Designing a minibinder for a SnoaL-like protein

The starting design is an 84-residue minibinder that lays a strand and a helix against its target, a SnoaL-like domain-containing protein from Mycobacteriaceae. Every structure and effect on binding described here is computed, not measured.

Target: MTGLWSGRYRAEDVVSGDFVGHWPTRDVHGPAELQAVIDDVRRTFRDLQFVIDVGPLHDGDLVAGRWIGTGATRDGPVRYTGNDIIRIANGAIVEYWNGAARA

Starting binder: SVEEEEEFPGFTVRLSFSRENGRTTVRVRIEPNGDADDSPESRRLRERAVDRAFDRLFAIAESLDDPPLKIFLLFVIKFGAFLQ

The binder's third strand pairs backbone to backbone with the target's strand from Arg46 to Ile52. Its second helix sets Ile71, Phe72, Phe75, Val76 and Phe79 against largely hydrophobic target residues, including Phe50, Trp67, Ile86 and Tyr96. On its first helix, Asp51 forms a salt bridge with target Arg42. All mutations are in the binder, and this design is the first running best.

What do Arg29Tyr and Ile77Tyr do? The candidate ranks lower. Strand residue 29 trades target Asp47 for Gln49, while helix residue 77 grazes target Arg42 instead of Phe50. The binder shifts and loses its backbone hydrogen bond to target Ile52, so the new rings may disturb strand pairing.

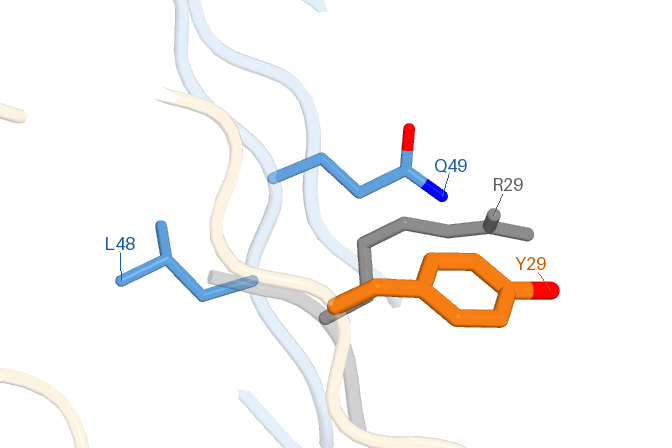
Arg29Tyr near target Leu48 and Gln49, with the old binder overlaid on the new pose; close-ups show old side chains gray, new ones orange and target residues blue. Here and below, any dashes link polar atoms that lie close in one sampled model; only those that persist from model to model count as bonds in the text.

How do Arg29Asp, Pro68Leu and Gln84Ala fare? Together they are predicted to be deleterious. Leu68 adds contact with target Pro56, and the terminal residue moves from target Thr44 to Trp23. However, Asp29 puts a negative charge beside target Asp47, where arginine had packed, and repulsion plausibly outweighs the gains.

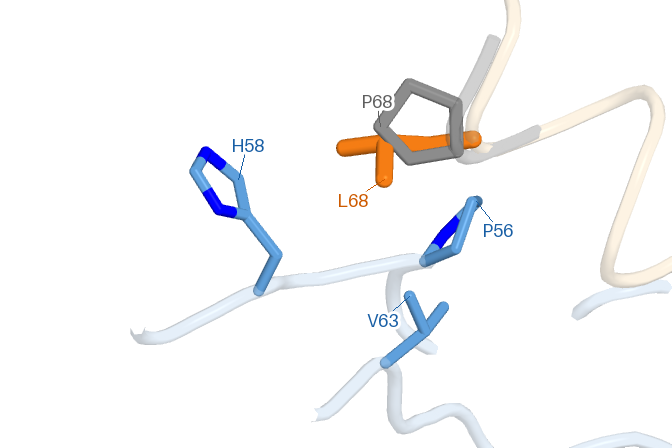
Pro68Leu with target Pro56, His58 and Val63.

What happens with Thr24Leu and Val28His? The candidate comes out behind in the prediction, with no reliable placement on the target. Both original residues hydrogen-bond to the target's strand through their backbones. Their beta-branched side chains favor strands, a property both replacements give up.

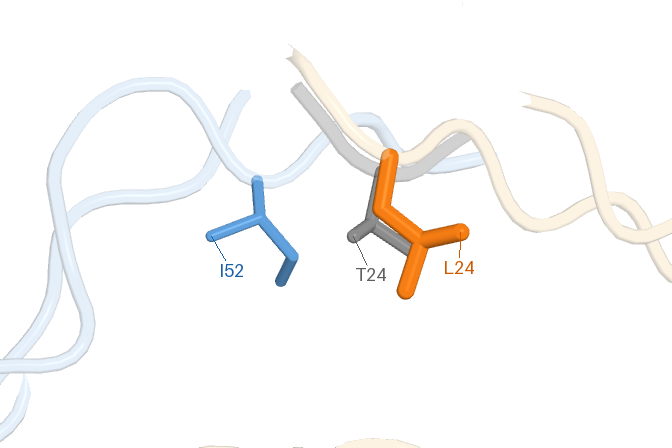
Thr24Leu with target Ile52.

What about Leu73Arg and Ala81Arg? The binder is predicted to bind much more weakly, and its position becomes uncertain. Helix residue Leu73 lay against target Ile52 and loop residue Ala81 against target Val41. Long, charged side chains probably suit these nonpolar neighbors poorly.

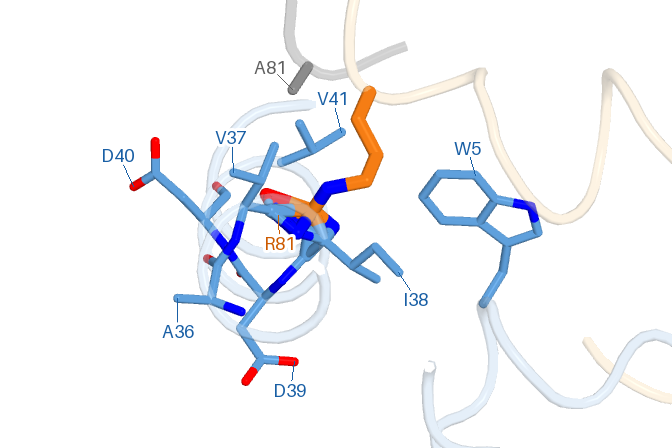
Ala81Arg with target Trp5, Val37, Ile38 and Val41.

How does the design respond to Val28Lys and Asp51Thr? It ranks far lower, again without a dependable pose. Lysine replaces a valine that touched target Phe45, and threonine cannot keep the salt bridge to target Arg42. Either could be responsible.

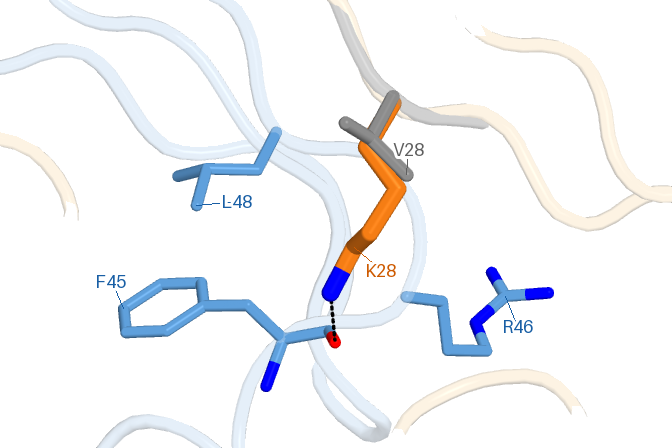
Val28Lys with target Phe45, Arg46 and Leu48.

What is the effect of Arg52Asn and Leu83Phe? The pair is predicted to be neutral. Helix residue 52 has no lasting target contact in either form, and loop residue 83 merely brushes target Val41 instead of Tyr80. Neither seems to bear much load.

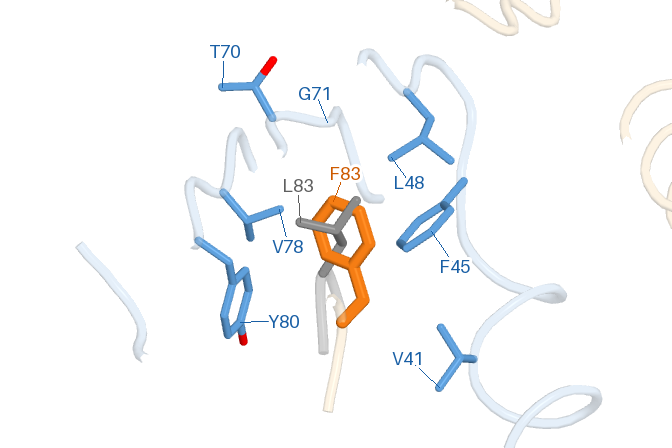
Leu83Phe with target Val41, Phe45 and Tyr80.

Where do Arg23Glu, Phe54Val and Leu73Val leave the design? It is predicted to bind more weakly. Strand residue 23 gives up its salt bridge with target Asp53 and rests on Val51. Val54 loses phenylalanine's light touch on target Trp5 and Arg42, and Val73 hardly reaches target Ile52. Lost charge pairing and looser packing may both contribute.

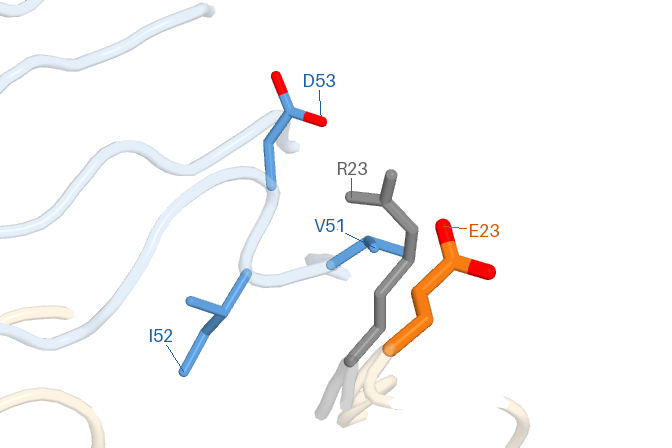
Arg23Glu with target Val51, Ile52 and Asp53.

What follows from Val50Ala and Leu83Ala? The ranking stays about level. Helix residue 50 loses target Phe45, while Ala83 settles against target Trp23 and accepts a backbone hydrogen bond from it. These effects may cancel, and the starting design remains the running best.

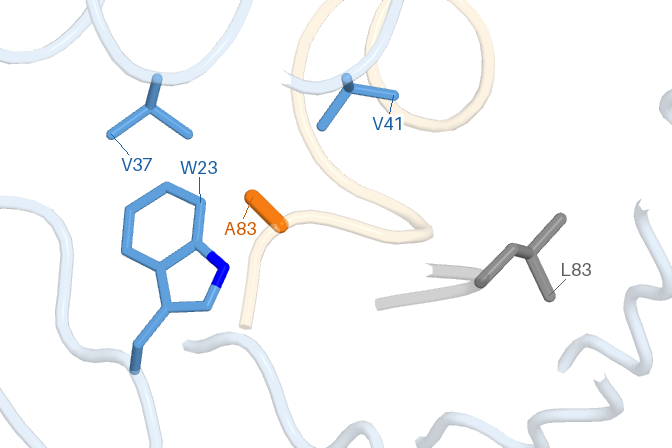
Leu83Ala near target Trp23, Val37 and Val41, with the old binder overlaid on the new pose.

How do Thr24Val, Val76Met and Leu83Ala perform? The candidate ranks higher and becomes the running best, carrying all three forward. Val24 keeps its pairing with target Ile52, Met76 still lies against target Phe50 and Trp67, and residue 83 still skims target Tyr80. The binder shifts, bringing its first helix against target Leu48 and Arg8. Flexible methionine may fit the aromatic pocket better, but the contacts do not single it out.

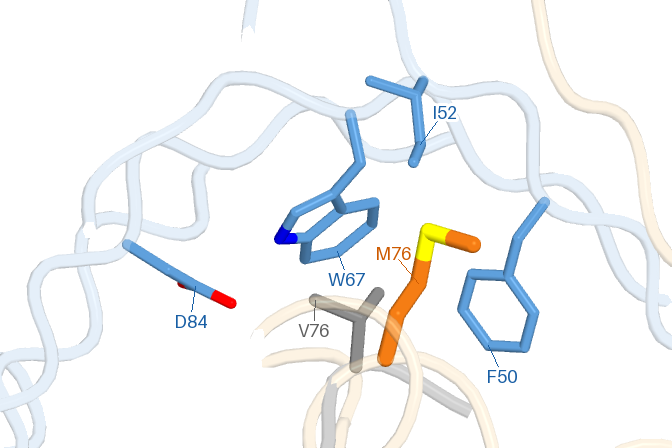
Val76Met with target Phe50, Ile52, Trp67 and Asp84.

What do Arg48Leu and Glu62Asp change? Their predicted effect is neutral. These first-helix positions lose a glancing contact with target Trp5 and a hydrogen bond to target Tyr9, respectively. Neither interaction appears essential.

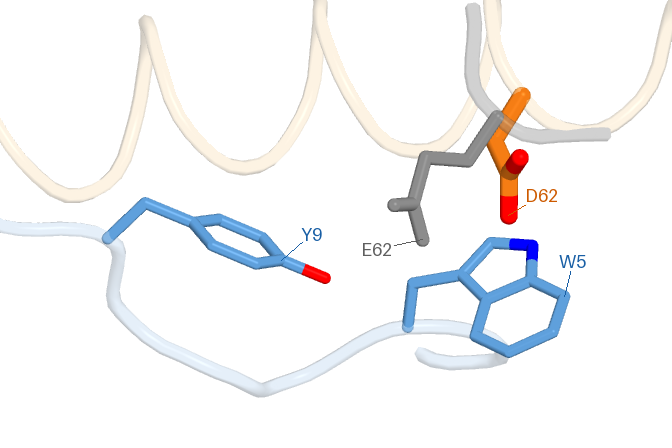
Glu62Asp with target Trp5 and Tyr9.

How do Arg27Leu and Arg29Asp turn out? This candidate falls behind in the prediction. Leu27 retains contact with target Gln49 but forfeits the salt bridge to Asp47, which now faces the binder's Asp29. Binder Ile30 also loses its backbone pairing. The acidic target residue seems to prefer positive neighbors.

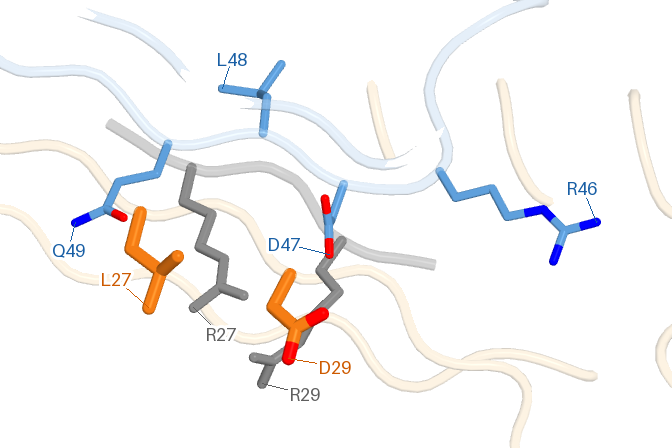
Arg27Leu and Arg29Asp with target Arg46, Asp47, Leu48 and Gln49.

What comes of Val24Thr, Pro68Ala and Ala83Leu? The ranking is essentially unchanged, and the running best stands. Thr24 still pairs with target Ile52, Ala68 touches target Pro56 as well as His58, and Leu83 meets target Val41. Reversing two earlier mutations at little cost points toward Met76 as the useful one, although Pro68Ala clouds the comparison.

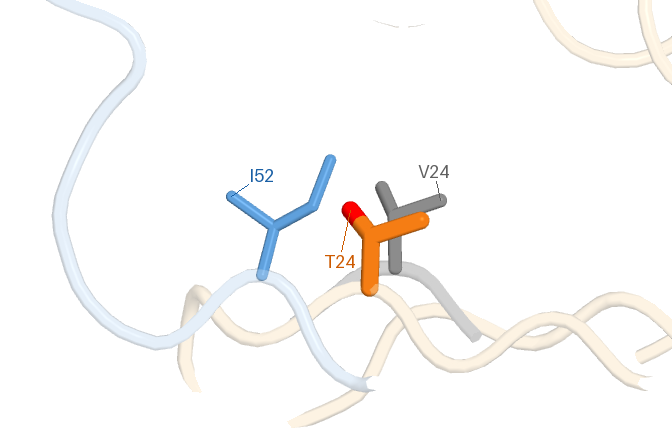
Val24Thr with target Ile52.

What happens with Glu47Asp and Lys78Leu? The candidate is predicted to bind more tightly, and both mutations join the running best. On the first helix, Asp47 sits closer against target Arg43. On the second, Lys78 had contacted target Tyr9 but lay near the positive Arg42. Leu78 instead packs against target Arg10, Val14 and Ile38, and its backbone hydrogen-bonds to Arg42. Exchanging repulsion for hydrophobic contact is a likely, though not isolated, cause.

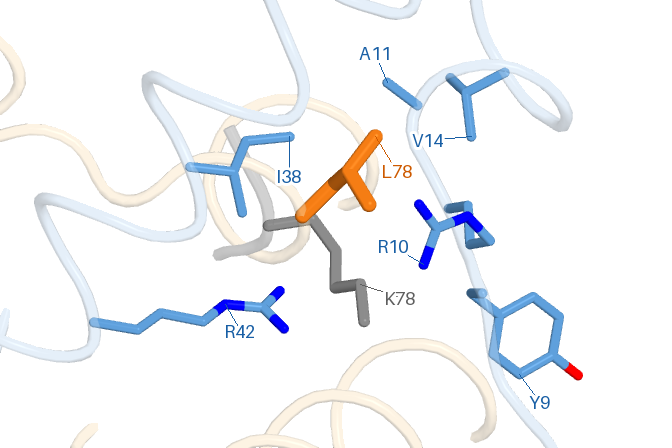
Lys78Leu with target Tyr9, Arg10, Val14, Ile38 and Arg42.

How do Phe58Met and Phe75Ile compare? They are predicted to be beneficial, giving a new running best. Met58 keeps target Tyr9 but loses Val14, while Ile75 keeps target Ile86, Ile93 and Tyr96 but loses Phe19. Binder Ile71 gains contact with target Ile86. Smaller side chains might let the helices settle, but the contacts alone do not explain the gain.

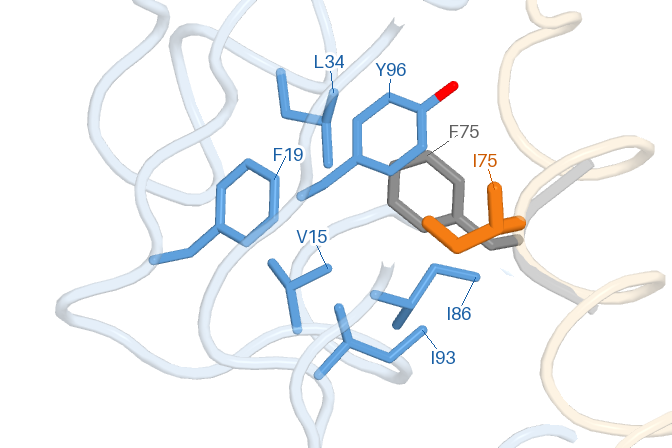
Phe75Ile with target Phe19, Ile86, Ile93 and Tyr96.

What about Met58Phe and Ile77Gly? The candidate comes out far behind in the prediction. Residue 58 still touches target Tyr9, but Gly77 abandons target Phe50, and binder Phe72 and Leu73 lose some packing. Since earlier running bests carried Phe58, suspicion falls on glycine, which removes a hydrophobic side chain and tends to destabilize helices.

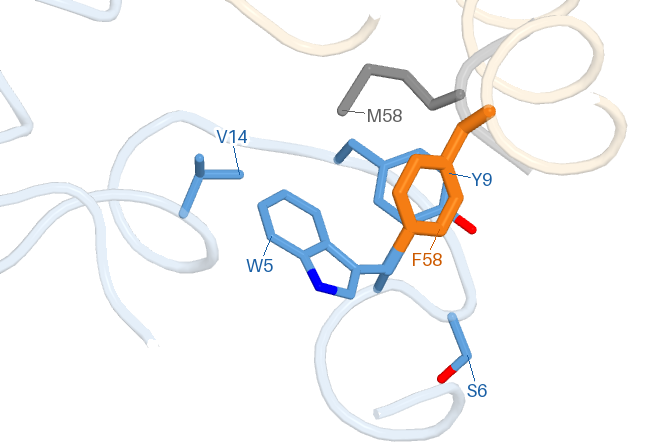
Met58Phe with target Trp5, Ser6, Tyr9 and Val14.

What is the result of Asp55Asn and Phe82Lys? The pair ranks lower. Asn55 trades its backbone partner on the target, Tyr9, for Gly7 and also bonds to Arg42. Phe82 had nestled among target Phe45, Leu48, Trp67 and Tyr80, whereas Lys82 turns toward Trp23 and Val37 and forms a salt bridge with Asp40. That bridge probably cannot repay the vacated hydrophobic pocket.

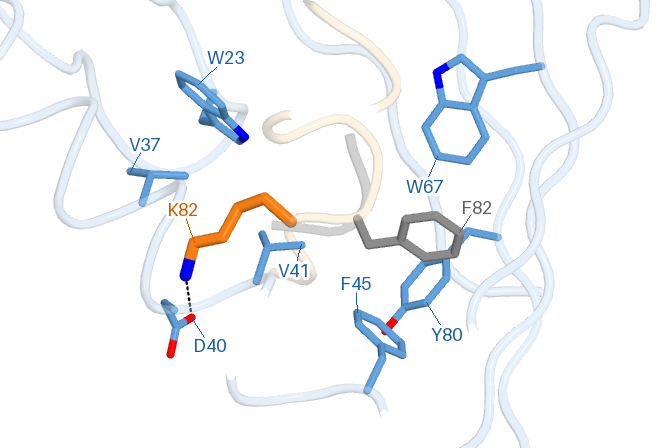
Phe82Lys with target Trp23, Val37, Asp40, Phe45, Trp67 and Tyr80.

How do Ile30Asp, Met58Glu and Glu62Ile fare? They are predicted to be deleterious. Asp30 keeps its backbone pairing with target Arg46 and adds a salt bridge to it. However, Glu58 sets a charge against target Tyr9, and Ile62 drops the hydrogen bond to that residue. Aspartate's poor strand propensity may also count.

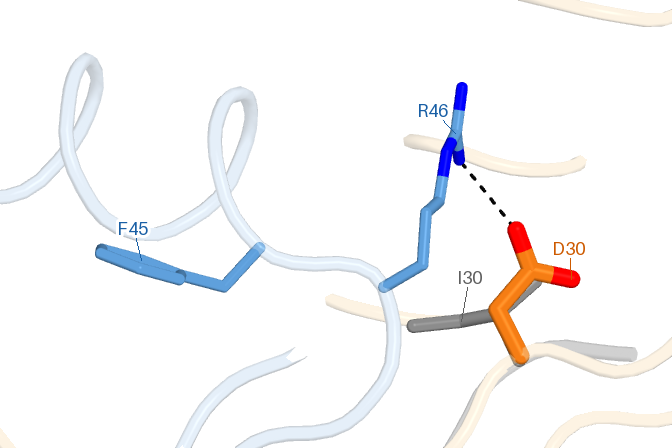
Ile30Asp with target Phe45 and Arg46.

The best design overall carries Thr24Val, Glu47Asp, Phe58Met, Phe75Ile, Val76Met, Lys78Leu and Leu83Ala. It ranks far higher than the start, and its interface is predicted with confidence.

Final binder: SVEEEEEFPGFTVRLSFSRENGRVTVRVRIEPNGDADDSPESRRLRDRAVDRAFDRLMAIAESLDDPPLKIFLLIMILFGAFAQ

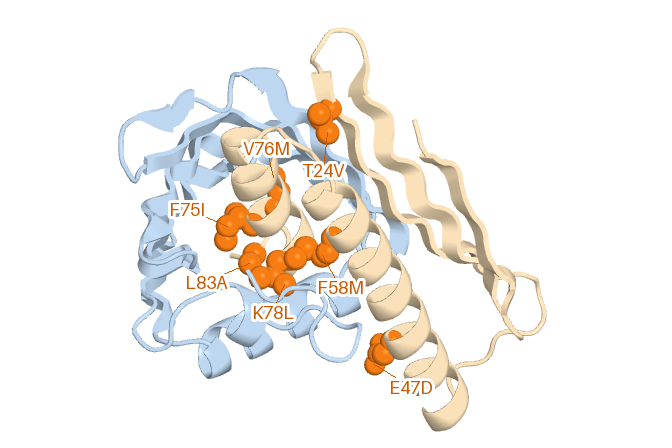
The final complex, with the target pale blue, the binder pale orange and side chains that differ from the start as orange spheres.

The predictions favor a binder that pairs with the target's strand while filling the hydrophobic surface beside it. Beta-branched residues suit binder positions 24, 26, 28 and 30, and arginines at 27 and 29 complement target Asp47. The second helix does best with nonpolar side chains: Phe72 and Phe79 as broad contacts, Leu73, Met76 and Ile77 around target Phe50, Ile75 against target Ile86, and Leu78 against target Val14 and Ile38. Binder Phe82 fills the pocket by target Trp67, Asp51 pairs with target Arg42, and Asp55 and Met58 meet target Tyr9. Binder positions 48, 52 and 83 look tolerant. Although mutations were tested only in groups, the predictions argue against acids near target Asp47, charges at hydrophobic contacts, glycine in the second helix, and trading buried packing for a salt bridge.